# Designing a minibinder for a dioxygenase beta subunit

The target is the beta subunit of an aromatic-ring-hydroxylating dioxygenase from Sphingomonadaceae.

Target sequence: MDKLTGIEDVRAFLDYEADLLDRNDYHRWLDLWEPEGFYILPIEREGKDHADRLNHVFDDHVMRRQRVERLLSGHAPSAAPIMRTVRFISRLRVMETGDAEVLVSSSLLIASYKRQVLKQLPADVTHRLTVRPGEGIRIREKIVRLIDSDEPLGELSFVL

Starting binder: MDEIFQLKVEIGDKTEYYTAREKLMKKLLKKNGLYDIDDEDEAYEALLKEFESRHPNKPIKVYILFRSEN

Folding the sequences together gives this model.
């Protein structure tokens, strides 16, 4: 077993991802991904095969880059509104281990603030993480299951 | 190839965004007696009927913003 896949390493990775997202450092967030990875915000919370269902988000690498580009251009220098977020990650659990892969679950609460409106987005999150020798951890799949995922979400102003 | 469709859907007076994967699109086409995922009119019809089913009695407009291939 690769000793870089201990629970402490996973926790540090998830905290690092959260820090990148709270800083809007989207280019470094994109670098965390396996090229074949999927970022998913499902409508239906249950089930395993989200590919045959409608989702709020189901991004491959091209779509993740497109999303980041839209978010960054929407914050162009012309005094674009700045979305402030802070993420809290808790209850990290290893669900499965495999050859160079680990499936982890966590609870996520995002507090977001824009134009005097404070919102909270609580979710159950799973990450399927891979380890490459000498390169550390990458994301093969991230699924963010909002507790109200079957309600309208609107246009997202940040990455969850 | 595994295509991804980014969708904008107007549901009544609200705008929502969705993603449909190729597997879903093929299911929706088949459900409606259609089969050509590359025919924009067929893809639009399958999506429109799906969203009308999910939101009865609301006007629906569907836009396929772009398609991505892996």
């Amino acid at each position: 077993m690769d000793k870089l896949t201990g629970i402490e390493d996973v926790r540090a990775f998830l905290d690092y991802e959260a820090d990148l997202l709270d800083r809007n450092d989207y280019h470094r967030w994109l670098d965390l991904w396996e090229p074949e990875g999927f970022y998913i915000l499902p409508i239906e919370r249950e089930g395993k095969d989200h590919a045959d269902r409608l989702n709020h988000v189901f991004d491959d690498h091209v779509m993740r880059r497109q999303r980041v580009e839209r978010l960054l251009s929407g914050h162009a220098p012309s005094a674009a509104p700045i979305m402030r977020t802070v993420r809290f990650i808790s209850r990290l659990r290893v669900m499965e281990t495999g050859d160079a892969e680990v499936l982890v679950s966590s609870s996520l609460l995002i507090a977001s603030y824009k134009r005097q409106v404070l919102k909270q987005l609580p979710a159950d999150v799973t990450h399927r993480l891979t380890v490459r020798p000498g390169e550390g951890i990458r994301i093969r799949e991230k699924i963010v299951r909002l507790i109200d995922s079957d309600e309208p979400l609107g246009e997202l102003s940040f990455v969850l | 190839m595994d295509e991804i469709f980014q969708l904008k859907v107007e549901i009544g007076d609200k705008t929502e965004y969705y993603t449909a994967r190729e597997k879903l699109m093929k299911k929706l086409l088949k459900k409606n007696g259609l089969y050509d995922i590359d025919d924009e009119d067929e893809a639009y019809e399958a999506l429109l009927k799906e969203f009308e089913s999910r939101h009865p009695n609301k006007p629906i407009k569907v836009y396929i913003l772009f398609r991505s291939e892996n």

Every structure and binding outcome here comes from prediction, not measurement.

## 1. T19Y, R54M and N70M

Problem: What would you expect if the binder carried T19Y, R54M and N70M?

Solution: Expect much weaker binding. Thr19, in binder strand 2, pairs backbones with target Asn55 and hydrogen-bonds to Phe58. Binder Arg54 and Asn70 touch target Leu54 and Asp60, respectively. Tyrosine may crowd the paired strands, but the variant has no reliable pose to show this. The starting binder remains the current lead.

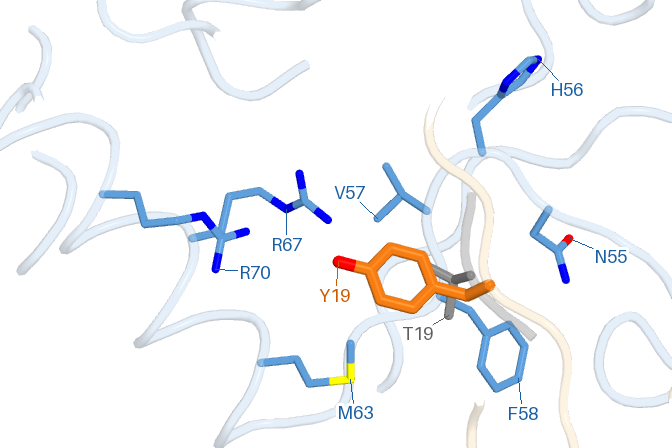
T19Y near target Asn55 and Phe58, with the old side chain gray, the new one orange and target residues blue. The close-ups each come from a single predicted structure, whose polar contacts are dashed; the description keeps to bonds found in a majority of the models.

## 2. Q6L and E16Q

Problem: Would Q6L and E16Q disrupt predicted binding?

Solution: Yes, predicted binding suffers severely. Binder Gln6, in strand 1, touches target Met63, while binder Glu16, in strand 2, hydrogen-bonds to the backbone of target Leu153 and Gly154. Neutral glutamine may hold that loop less well, though the new contacts are uncertain.

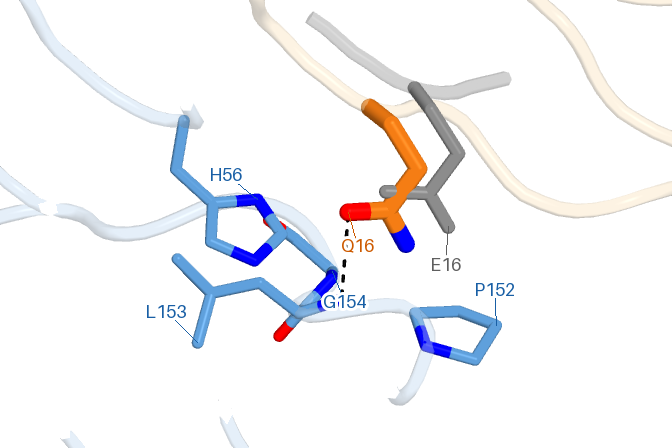
E16Q beside target Pro152, Leu153 and Gly154.

## 3. E16D, L24Y and S68F

Problem: With E16D, L24Y and S68F, would the modelled complex be more or less stable?

Solution: About equally stable in prediction, so the current lead stays. Binder Asp16 keeps the loop hydrogen bonds, suggesting that a shorter carboxylate suffices. Tyr24, in binder helix 1, covers target Asp52, Arg53 and Leu54 as leucine does. Binder position 68 only grazes the target either way.

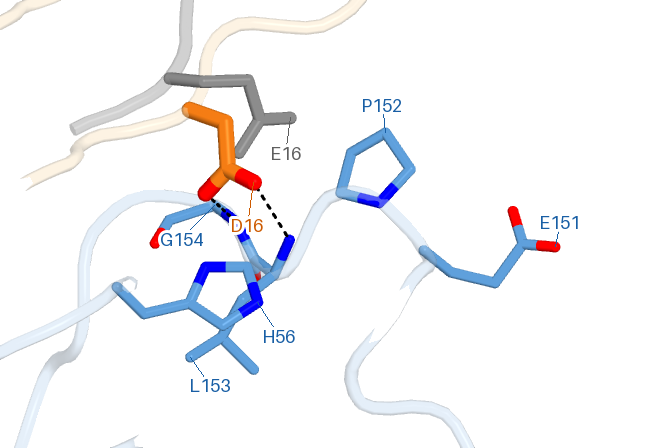
E16D beside target Pro152, Leu153 and Gly154.

## 4. Q6W, R21Y and L24E

Problem: What would you expect from Q6W, R21Y and L24E?

Solution: Expect weaker binding. In the current lead, Arg21 of strand 2 rests on target Phe38, Ala51 and Phe58. The variant removes that arginine, adds bulk by target Met63 and puts an acid near target Asp52. Any of these could hurt, and no dependable pose distinguishes them.

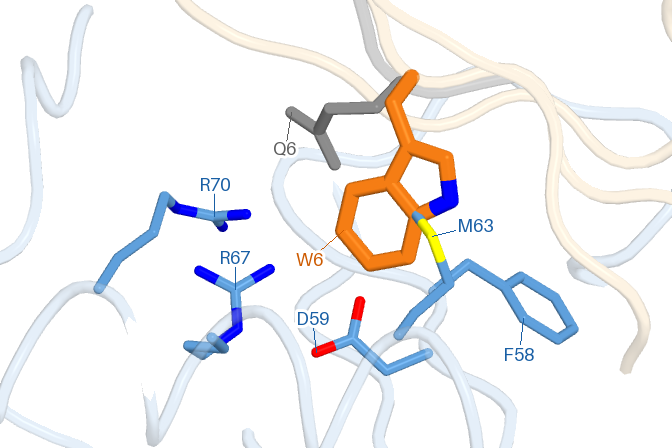
Q6W, overlaid on the current lead's pose, near target Met63 and Arg67.

## 5. R21Y and S68T

Problem: Would R21Y and S68T disrupt predicted binding?

Solution: Yes, predicted binding weakens. The variant cannot be placed with confidence. Since binder Ser68, in strand 3, hardly reaches the target, the likelier cause is replacing flexible, positive Arg21 with a rigid ring.

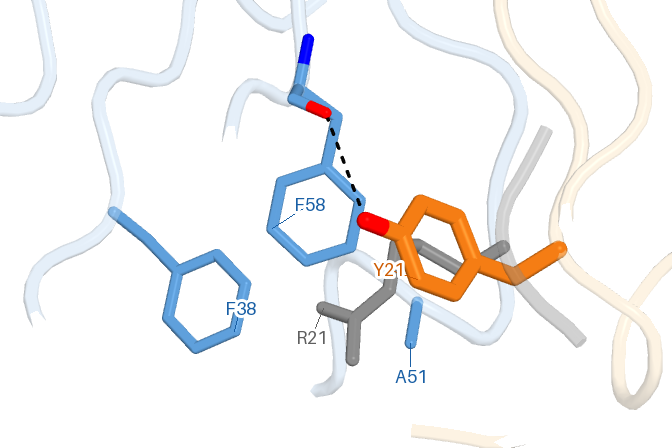
R21Y near target Phe38, Ala51 and Phe58.

## 6. R21E and R54Q

Problem: If R21E and R54Q went in, would the modelled complex be more or less stable?

Solution: Far less stable, by prediction. Both binder arginines pack against the target in the current lead. Removing their charges and adding an acid may suit this aspartate-rich surface poorly, although no trustworthy pose emerges.

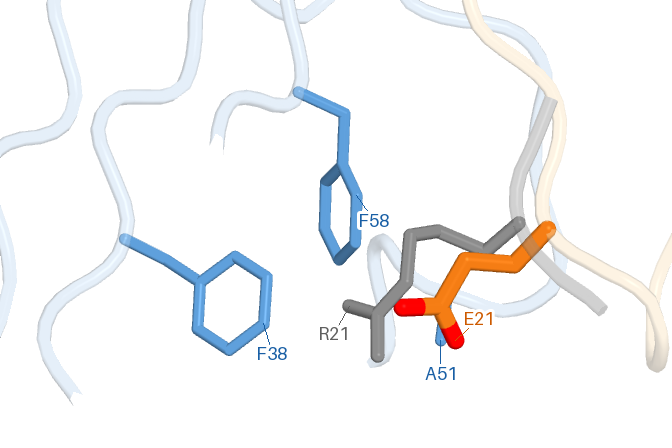
R21E near target Phe38, Ala51 and Phe58.

## 7. I4A, L24Y and F66Y

Problem: What would you expect from I4A, L24Y and F66Y?

Solution: Expect much stronger binding. This variant becomes the current lead. Binder Tyr24 keeps leucine's packing partners and gains a backbone-to-backbone hydrogen bond with target Ala51. Binder Tyr66, in strand 3, still lies on target Met63 and Gln66. In strand 1, the smaller Ala4 keeps target Met63 but leaves Asp60.

Binder Arg21 now forms a salt bridge with that aspartate, perhaps using the vacated room. Binder Arg21 and Lys27 also gain hydrogen bonds to the target backbone at Phe58 and Asp52, respectively. No single substitution can take the credit.

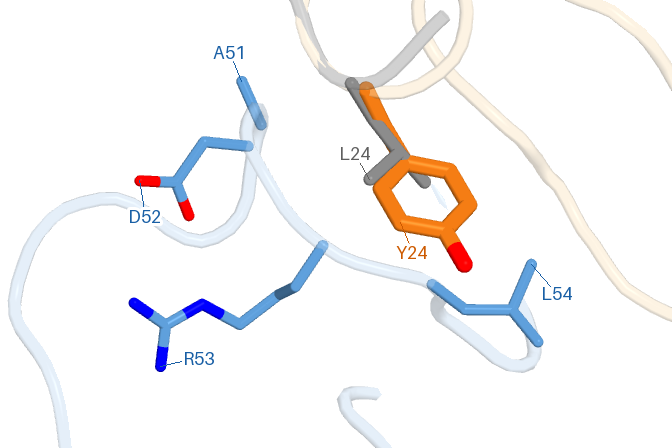
L24Y beside target Ala51, Asp52, Arg53 and Leu54.

## 8. Y18E and Y66E

Problem: Would Y18E and Y66E disrupt predicted binding?

Solution: Yes, predicted binding falls sharply. Binder Glu18, in strand 2, still meets target Ile43 and Leu54, probably poor company for a charge. Binder Glu66 trades aromatic packing for a hydrogen bond to target Gln66. Despite new contacts elsewhere, binder Glu16 loses its loop hydrogen bonds and Thr19 its bond to target Phe58.

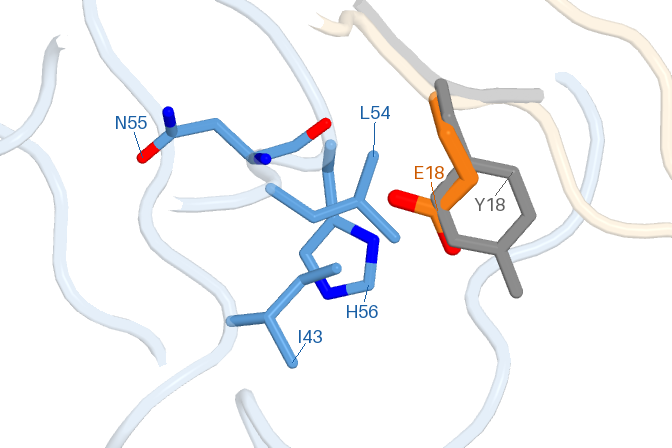
Y18E near target Ile43, Leu54 and His56.

## 9. K27Y and F51M

Problem: Would K27Y and F51M make the modelled complex more or less stable?

Solution: More stable in prediction, and both substitutions join the current lead. Met51, in binder helix 2, touches target Leu54 as phenylalanine does, perhaps fitting more flexibly. Binder Tyr27 gives up lysine's bond to target Asp52 and finds no lasting partner, while binder Met1 reaches target Asp60. These contacts do not clearly explain the gain.

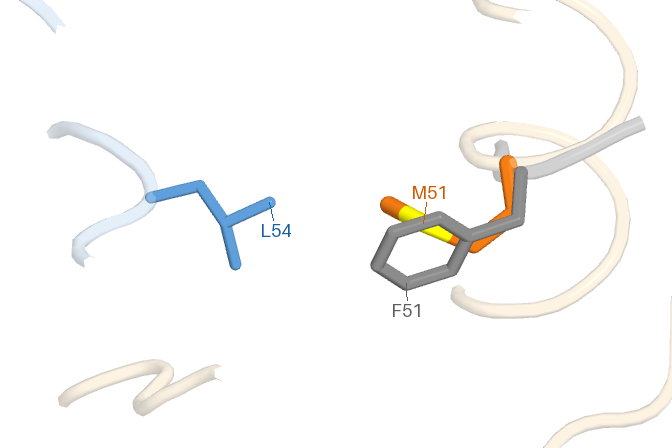
F51M beside target Leu54.

## 10. Y17H and R21Y

Problem: What would you expect from Y17H and R21Y?

Solution: Expect far weaker binding. Binder His17 loses tyrosine's packing against target Glu155. Binder Tyr21 holds target Phe58 but loses Ala51 and the Asp60 salt bridge. The missing charge is a plausible cause, though both substitutions may contribute.

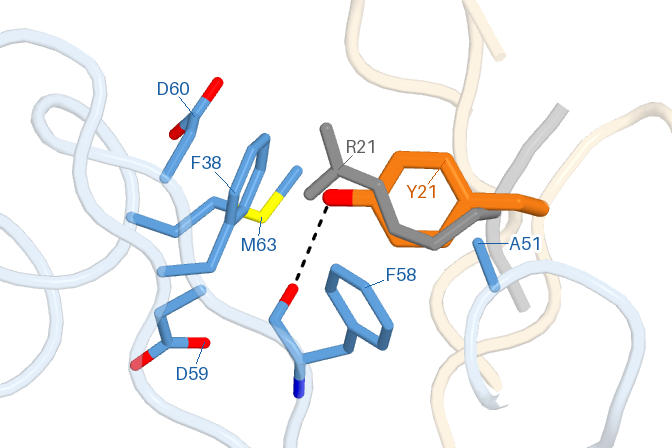
R21Y near target Ala51, Phe58 and Asp60.

## 11. Y18L and R21M

Problem: Would Y18L and R21M disrupt predicted binding?

Solution: Yes, the predicted loss is large. Binder Met21 preserves arginine's packing on target Ala51 and Phe58, but neither its hydrogen bond nor its salt bridge. The binder's smaller Leu18 no longer reaches target Ile43. Hydrophobic character alone seems insufficient for this pair.

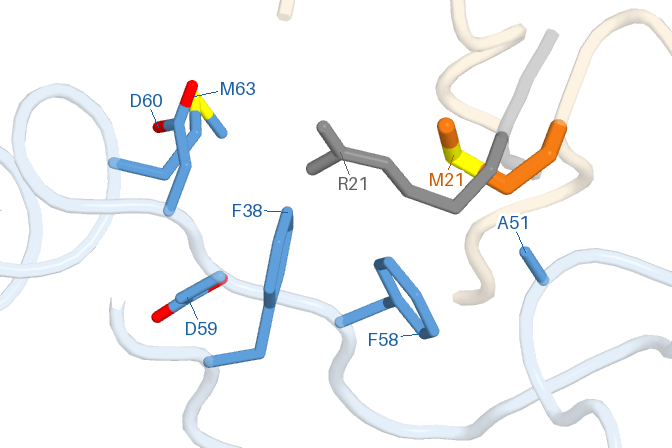
R21M near target Ala51, Phe58 and Asp60.

## 12. E16R, Y18H and A20V

Problem: With E16R, Y18H and A20V, would the modelled complex be more or less stable?

Solution: Much less stable, as computed. Binder strand 2 reverses its loop-binding charge, shrinks the ring facing target Ile43 and enlarges an alanine that only brushes target Leu54. Without a credible pose, the cause remains open.

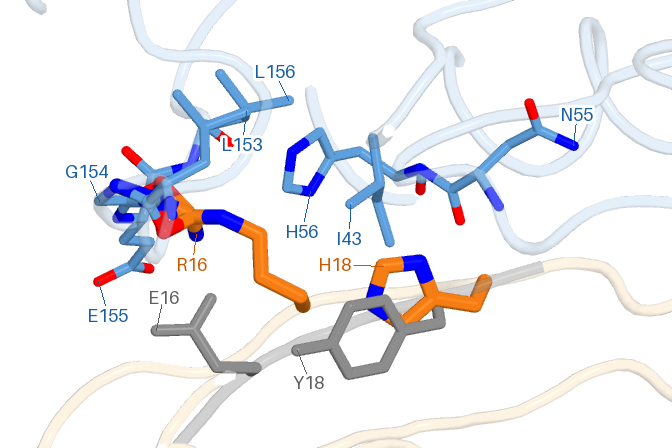
E16R and Y18H near target Ile43, His56, Leu153 and Gly154.

## 13. Y24L, M51F and Y66F

Problem: What would you expect if Y24L, M51F and Y66F restored three starting residues?

Solution: Expect weaker binding. All three positions keep their partners, and binder Leu24 retains the backbone bond to target Ala51, so that bond does not require tyrosine. Binder Tyr18 loses target His56, but other contacts appear, leaving the decline largely unexplained.

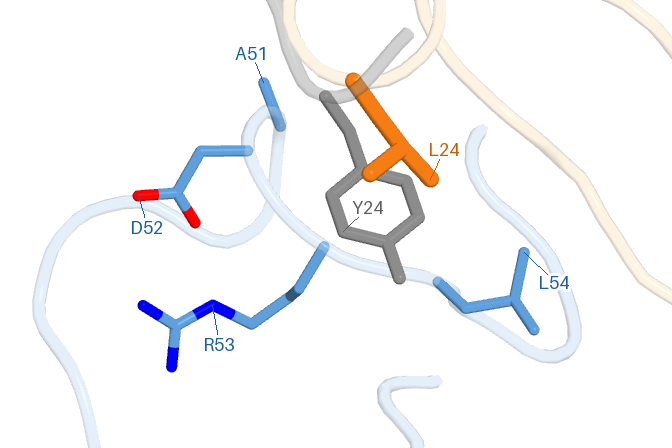
Y24L beside target Ala51, Asp52, Arg53 and Leu54.

## 14. Y24S and R54H

Problem: Would Y24S and R54H disrupt predicted binding?

Solution: Yes, predicted binding drops steeply. Binder Tyr24 and Arg54 both cover target Leu54 in the current lead. Shorter side chains may leave it exposed, though the variant's placement is unreliable.

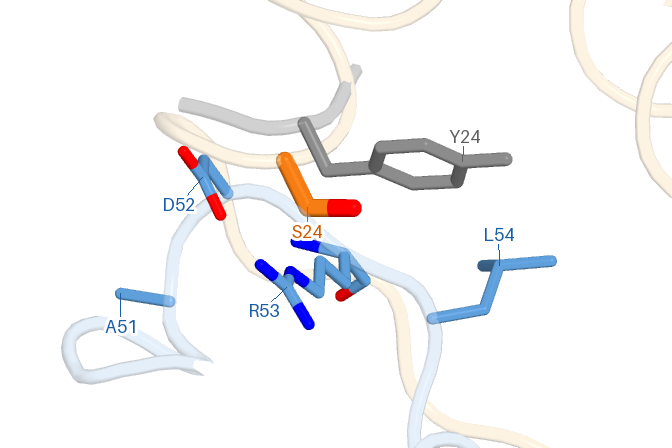
Y24S beside target Asp52, Arg53 and Leu54.

## 15. M1V, E16Q and Y24H

Problem: Would M1V, E16Q and Y24H make the modelled complex more or less stable?

Solution: Far less stable in prediction. The substitutions alter the binder's terminal contact with target Asp60 and His61, neutralize its loop-binding carboxylate and shrink its ring over target Leu54. No convincing pose shows which matters most.

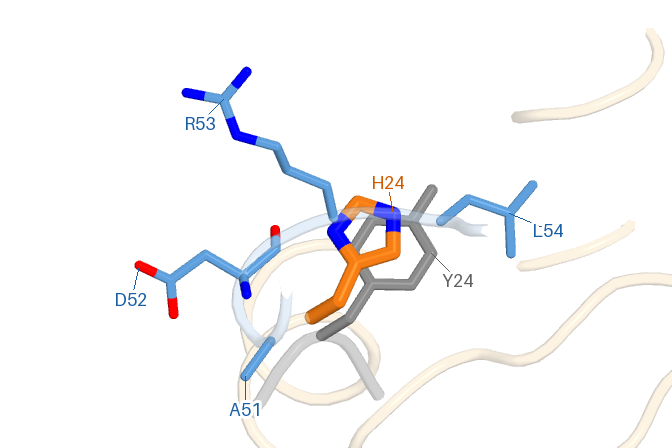
Y24H beside target Asp52, Arg53 and Leu54.

## 16. Y18H and T19V

Problem: What would you expect from Y18H and T19V?

Solution: Expect much weaker binding. Binder Val19 keeps the backbone pairing with target Asn55 but loses the hydrogen bond to Phe58, presumably because it lacks threonine's hydroxyl. Binder His18 loses contact with target His56, and binder Glu16 loses its loop hydrogen bonds.

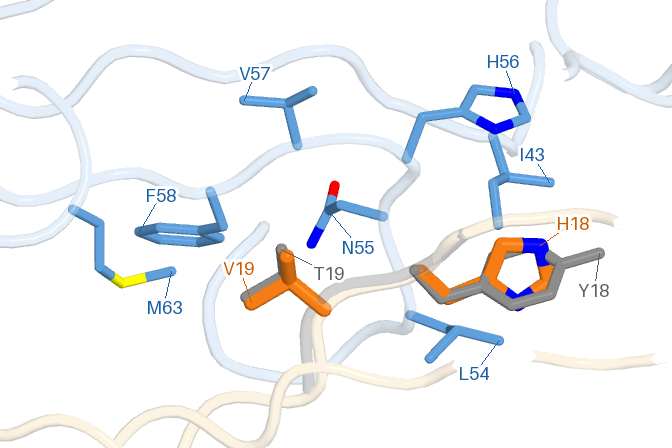
T19V and Y18H near target Asn55, His56 and Phe58.

## 17. E16Q and Y18R

Problem: Would E16Q and Y18R disrupt predicted binding?

Solution: Yes, predicted binding is greatly reduced. Binder Gln16 touches target Pro152 but no longer bonds to Leu153 or Gly154, again suggesting a preference for carboxylate. Binder Arg18 keeps target Ile43 and Leu54 but loses His56.

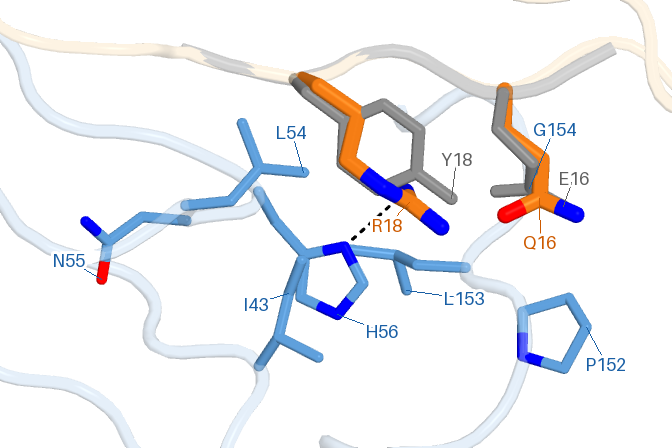
Y18R and E16Q near target Ile43, His56, Pro152 and Gly154.

## What this target wants

The best predicted design is variant 9, carrying I4A, L24Y, K27Y, F51M and F66Y: MDEAFQLKVEIGDKTEYYTAREKYMKYLLKKNGLYDIDDEDEAYEALLKEMESRHPNKPIKVYILYRSEN

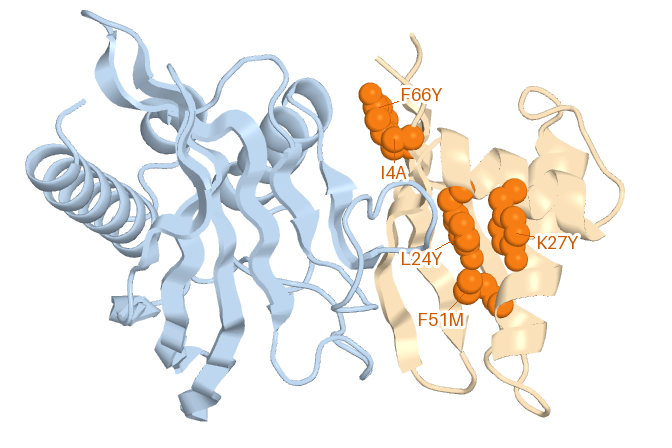
The final complex, with the target pale blue, the binder pale orange and side chains changed from the start as orange spheres.

The predictions favor an interface built on binder strand 2. It offers a carboxylate at 16 to the backbone of target Leu153 and Gly154, and tyrosine at 18 to target Ile43, Leu54 and His56. Threonine at 19 hydrogen-bonds to target Asn55 and Phe58, while arginine at 21 combines packing with a salt bridge to target Asp60.

Around that strand, the favored binder covers target Leu54 with Tyr24, Met51 and Arg54, and meets target Met63 with small Ala4 and aromatic Tyr66.

In the binder, the predictions discourage removing the acid at 16, replacing Tyr18, Thr19 or Arg21, and putting small or acidic side chains at 24. Every variant combines substitutions, so these individual preferences remain inferences.